# Mutating a minibinder against a type III secretion chaperone

The target was a bacterial type III secretion system chaperone: MTLKETLCQALDQLGADSGDYQFDDHSTIVMSFDDVGDIYLDPRDGEQVWLWGMIEEVSEQARSVLAEPLLAEVIRPVGHWDAGAMVLRADGRVGGMLHPEYVIEPSRLAEALQDFHECLARMQAIR

The starting design was a 72-residue minibinder: MPDARFEELRRINRLLVRAFRRRFGSPPRPFIIAEPDSDDPSDPEYHVYVRVGGERLSERFRRSEIEALARR

The binder's first strand paired with the target strand spanning T28 to S32. Its first helix lay across target Y40 and M54, while its second and third strands met the target loop around D17 to Q22. All structures and binding effects here were computed rather than measured, and they could be mistaken. Each mutant was built on the best binder so far, called the parent sequence.

## The helix and the paired strand

The first mutant was L9→F + F31→N. Binder L9 had rested against target T28, V30 and Y40, and F31 against target S32. One would expect this mutant to bind more weakly than the parent sequence. F9 reached the same partners, whereas N31 kept only the backbone hydrogen bond, so reduced packing along the strand may have contributed.

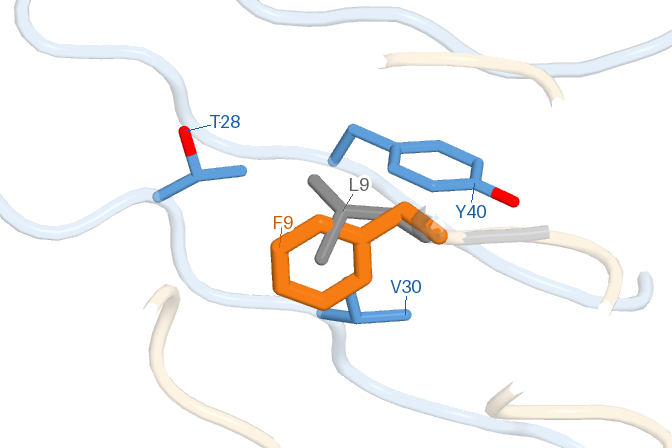
L9→F beside target T28, V30 and Y40, with the old side chain gray, the new one orange and target residues blue. In every panel, a dashed line is a polar contact in that particular model; some don't hold up in repeat predictions, and the text doesn't count them.

In R29→K + I32→Y, the arginine had formed a salt bridge with target D34, and the isoleucine had touched target Y21 and M31. The modelled complex seemed about as tightly bound, and the parent sequence stayed. Y32 added target L11 and F23, perhaps offsetting the salt bridge that K29 lacked.

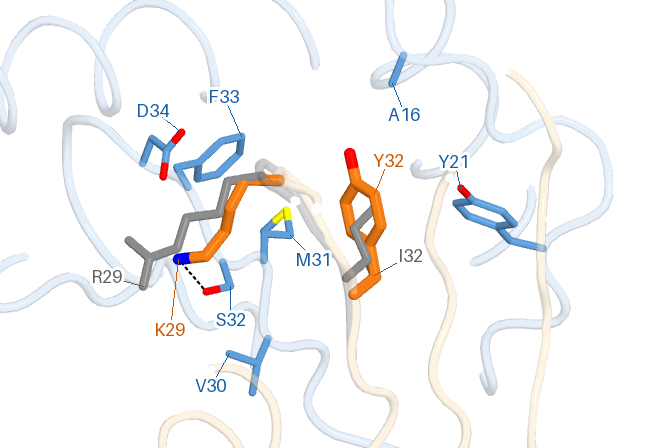
I32→Y and R29→K near target Y21, M31, S32 and D34.

R5→F + N13→Y + R51→N replaced a hydrogen bond partner of target T28, a residue grazing target V30, S32 and D38, and a salt bridge partner of target D17. Predicted binding worsened sharply. No reliable pose emerged, leaving no contacts to explain the loss.

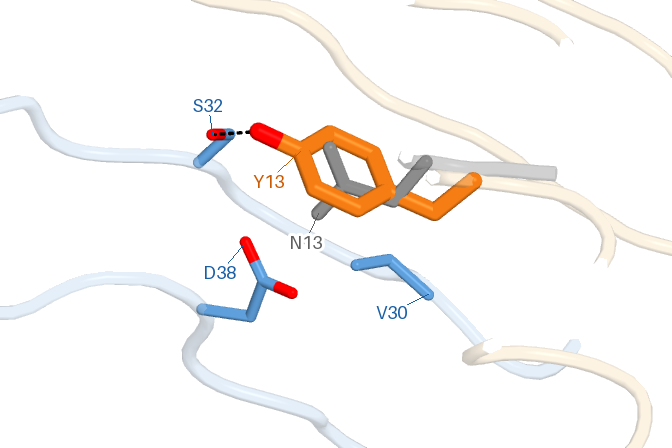
N13→Y near target V30, S32 and D38.

R5→Q + R10→L + R29→V removed arginines that had met target T28, Y40 and M54, and F33 and D34, respectively. The mutant was predicted to be strongly affinity-lowering and could not be placed with confidence. Shedding so much positive charge may have suited this acidic target poorly.

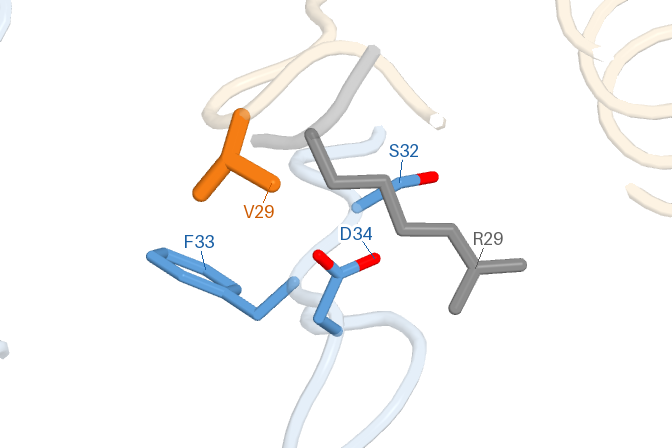
R29→V near target S32, F33 and D34.

In F31→M + I33→Q + Y49→F, the first two positions had paired with the backbone of target S32 and V30, while Y49 had touched target Y21 and bonded to Q22. One would expect about the same affinity as the parent sequence, which was retained. M31 and Q33 lost the pairing, but F49 lay against target Y21, Q22 and F23, possibly compensating.

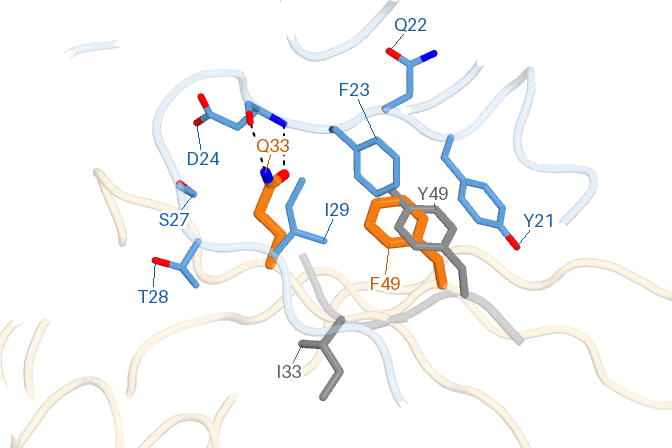
Y49→F and I33→Q near target Y21, Q22, F23, T28 and I29.

F6→R + E35→D + Y49→R altered the ring on target Y40, M54 and R93, a backbone partner of target S27 and T28, and the ring on target Y21. The modelled complex seemed far more loosely bound, with no dependable pose. Exchanging two aromatic anchors for charged side chains was a plausible cause.

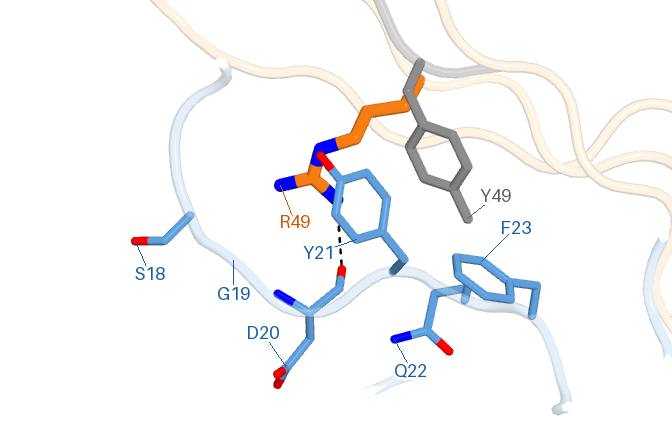
Y49→R beside the target loop from S18 to F23.

Next came P30→L + I32→L + E35→P. Binder P30 had touched target F33, I32 had touched target Y21 and M31, and E35 had bonded to target S27 and T28. Predicted binding improved greatly, and this mutant became the parent sequence.

The strand pairing had shifted by one residue. Binder L30 and L32 now made the backbone bonds to target S32 and V30, and binder F31 reached a hydrophobic patch that included target L11. Proline has no backbone NH to donate, so removing one and adding another may have favored the new alignment, although no mutation was tested alone.

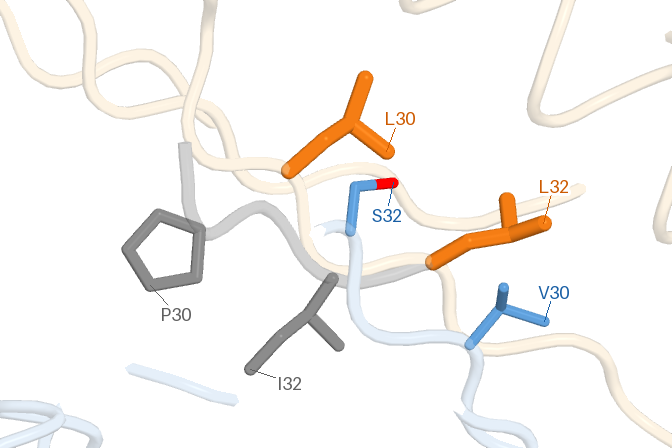
I32→L and P30→L near target V30 and S32, with the old binder laid onto the new pose.

In R29→S + I33→Q, the arginine no longer had a steady partner, and the isoleucine had lain against target F23. The mutant was predicted to be affinity-enhancing, and both mutations were carried forward. S29 stayed free, while Q33 bonded to the backbone of target Q22 and D24 and nestled against F23, S27 and I29. The same glutamine had made little contact in the earlier mutant, suggesting that the shifted strand brought its amide within reach of the loop.

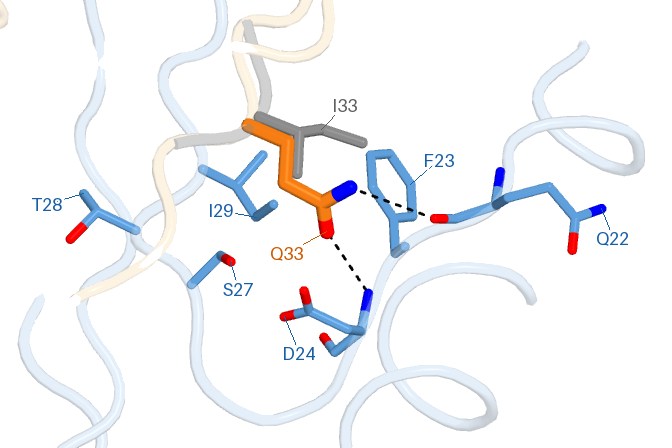
I33→Q among target Q22, F23, D24, S27 and I29.

## The helix face and its neighbors

F6→D + Q33→M + Y49→H changed the ring on target Y40 and M54, along with two residues bonded to the backbone of target Q22. One would expect much weaker binding than with the parent sequence. No trustworthy pose was found; a charge on a hydrophobic patch and the loss of the glutamine amide were both possible liabilities.

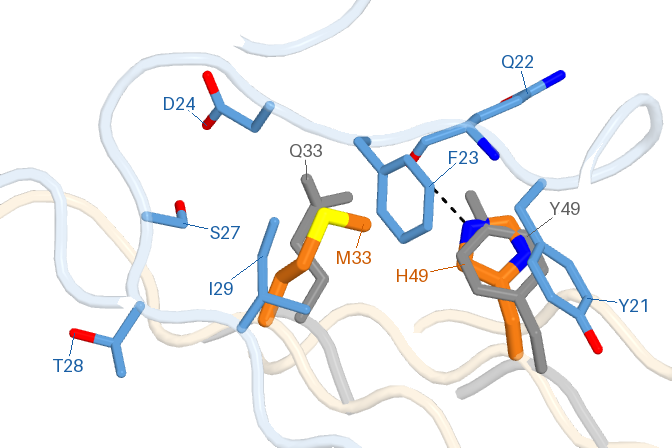
Q33→M and Y49→H near target Y21, Q22, F23 and D24.

In N13→H + F31→M + P36→A, the asparagine had bonded to target S32 and D38, the phenylalanine had sat among target L11, Y21, F23 and M31, and the proline had touched target H26. The modelled complex seemed much more loosely bound. H13 and M31 kept those partners, while A36 lost its own, and the salt bridge from binder R21 to target D34 disappeared. These changes only partly explained so large a drop.

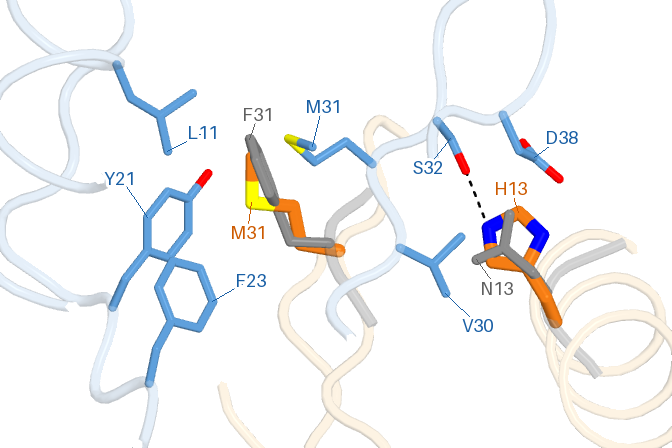
F31→M and N13→H near target L11, F23, M31, S32 and D38.

N13→H + S29→I changed the same asparagine together with a serine that had no steady partner. Predicted binding worsened markedly. I29 reached target F33, but H13 made no hydrogen bonds to target S32 or D38, hinting that a small amide fitted there better than a ring.

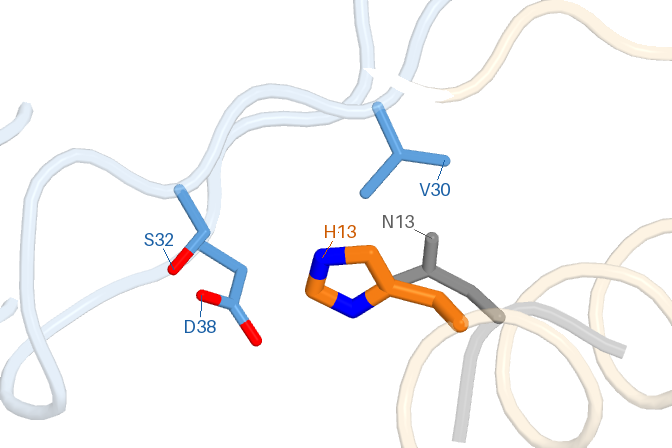
N13→H near target V30, S32 and D38.

In R10→H + S29→I + S58→Q, only the arginine had been engaged, touching target M54 and forming a salt bridge with E56. The mutant was predicted to be strongly affinity-lowering. H10 bonded to target Y40, and the other two made little or no contact. A shorter, mostly neutral histidine probably could not make up for the lost charge pair.

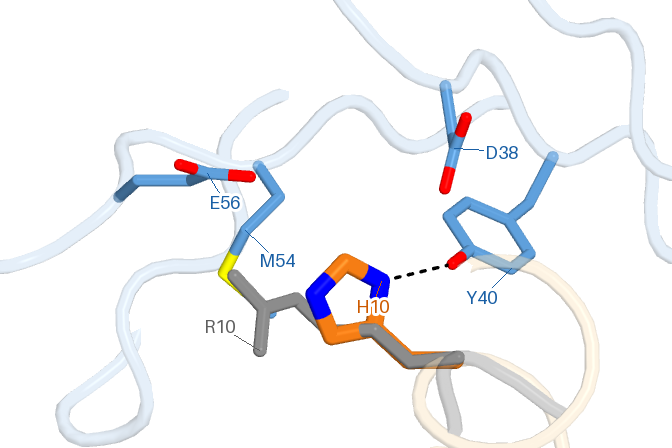
R10→H near target Y40, M54 and E56.

F6→M + R56→E replaced the ring on target Y40, M54 and R93 and the arginine paired with target D17 and D20. One would expect this mutant to bind far more weakly than the parent sequence. It had no reliable pose, but glutamate would likely repel those aspartates, and methionine lacks a flat aromatic face.

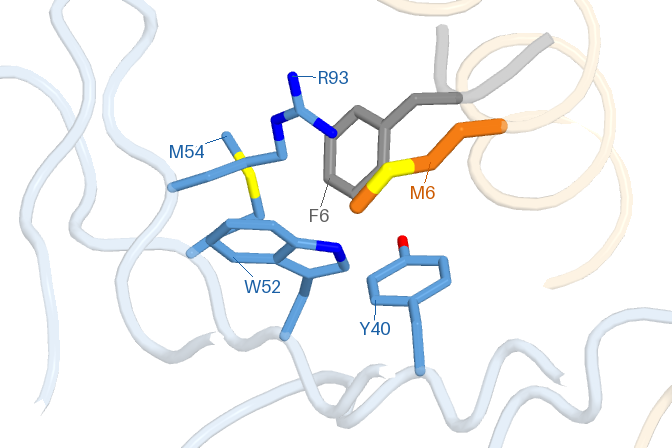
F6→M near target Y40, W52, M54 and R93.

R10→H + N13→H changed the helix residues that had engaged target M54 and E56, and V30, S32 and D38. The modelled complex seemed far more loosely bound. Both histidines touched the target and H10 bonded to its Y40, yet the original salt bridge and hydrogen bonds were gone. Those polar contacts probably mattered, though neither histidine was ever tested alone.

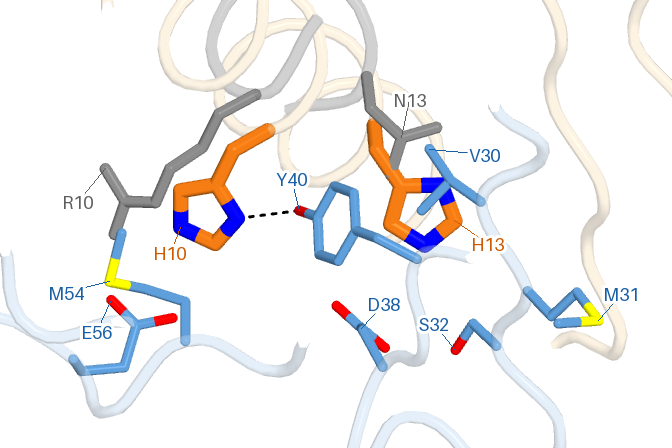
N13→H and R10→H near target S32, D38, Y40 and E56.

## The strands, the target loop and the charged rim

In L30→I + Y49→F, the leucine had paired with target S32, and the tyrosine had lain along target Y21 to F23, bonding to the Q22 backbone. Predicted binding worsened greatly. The pairing and ring contacts survived, but the tyrosine's hydrogen bond did not. Since Y49→F had been tolerated in an earlier combination, the hydroxyl may have mattered more after the strand shifted, or the branched isoleucine may have fitted poorly.

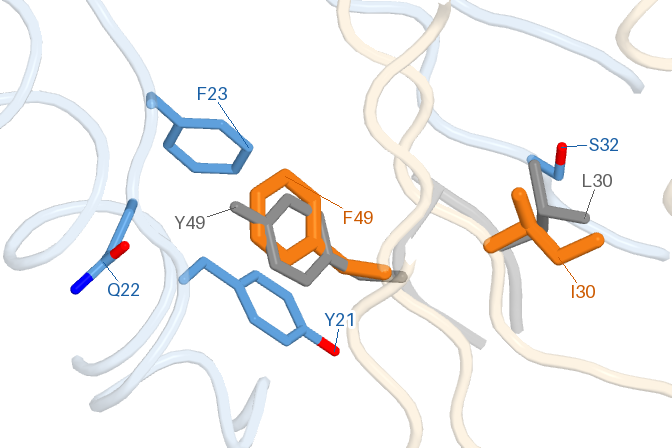
Y49→F and L30→I near target Y21, Q22, F23 and S32.

L32→A + Y49→H altered the same tyrosine and the leucine resting on target V30. The mutant was predicted to be strongly affinity-lowering. A32 kept only its backbone bond, and H49 lost both target F23 and the bond to Q22. The smaller side chains probably covered too little surface.

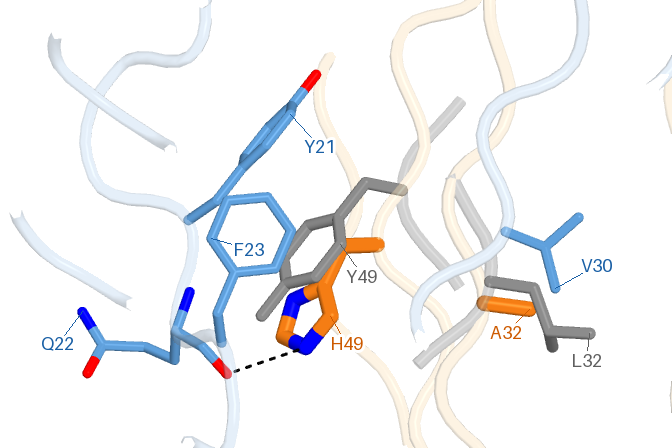
Y49→H and L32→A near target Y21, Q22, F23 and V30.

In D3→I + R14→E + L30→V, the aspartate had formed salt bridges with target R89 and R93, the arginine had one with target E56, and the leucine had paired with target S32. One would expect much weaker binding than with the parent sequence. V30 kept the pairing, I3 leaned on target D91 and R93, and E14 had no steady partner. Losing the salt bridges was the likeliest cost.

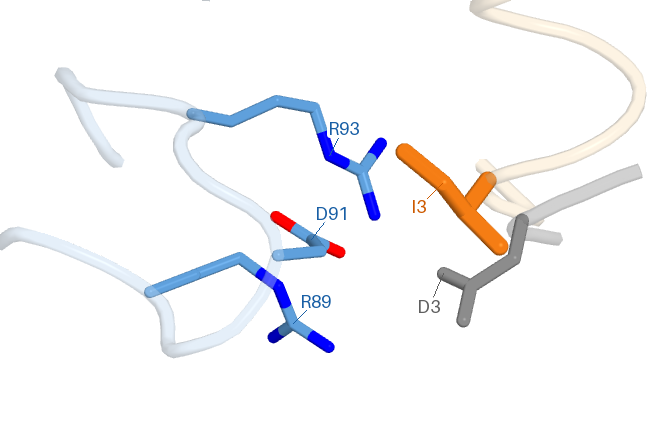
D3→I near target R89, D91 and R93.

D3→E + E7→I + Y49→K changed that aspartate again, a glutamate close to the like-charged target D91, and the tyrosine on the target loop. The modelled complex seemed much more loosely bound. I7 removed one repulsion, but E3 approached target D91 and lost the salt bridges, while K49 touched only target Y21. Even a mutation that preserves charge can apparently put it in a less favorable place.

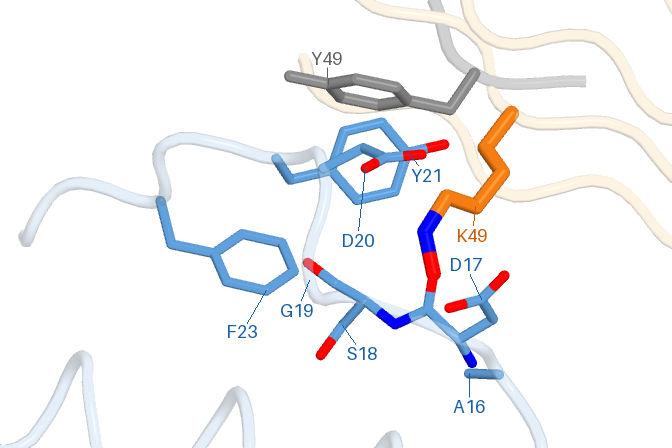
Y49→K near target D17, D20, Y21 and F23.

In V17→A + F31→Q + Q33→M, the valine had only brushed target S32, the phenylalanine had covered the hydrophobic patch around target L11, and the glutamine had bonded to the target loop. Predicted binding worsened sharply. A17 was free, Q31 paired with target S32, and M33 touched target V30. This resembled the starting alignment, suggesting that F31 and Q33 had helped hold the shifted strand.

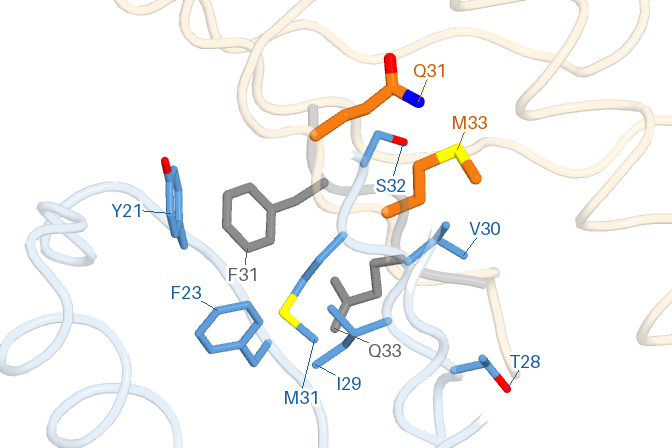
F31→Q and Q33→M near target Y21, F23, V30, M31 and S32.

## The whole interface

The best design carried P30→L + I32→L + E35→P together with R29→S + I33→Q, and was predicted to bind far more tightly than the starting design.

Its sequence was: MPDARFEELRRINRLLVRAFRRRFGSPPSLFLQAPPDSDDPSDPEYHVYVRVGGERLSERFRRSEIEALARR

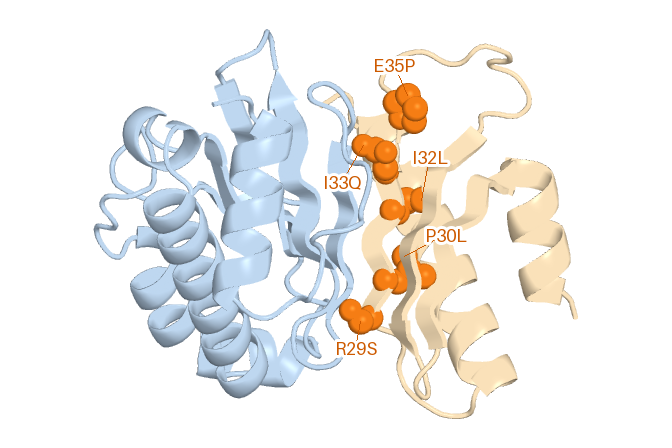
The final complex, with the target pale blue, the binder pale orange and side chains that differ from the start as orange spheres.

The predictions favored a binder strand whose positions 30, 32 and 34 paired with the backbone of target S32, V30 and T28, with leucines at 30 and 32. In that alignment, they favored a large hydrophobic ring at binder position 31 for target L11, Y21, F23 and M31, and a glutamine at 33 and tyrosine at 49 to cover the target loop and bond to its backbone.

On the binder helix, they favored aromatic F6 over target Y40 and M54, and the small amide of N13 beside target S32 and D38. Complementary charges lined the rim: binder D3 faced target R89 and R93, binder R10 and R14 faced target E56, binder R21 faced target D34, and binder R56 faced target D17 and D20.

Because mutations always came in groups, these individual roles remained inferences. Taken together, the predictions argued against placing charges at the aromatic positions, shrinking the hydrophobic side chains, putting histidine at the helix's polar contacts, and removing or reversing the paired charges at the rim.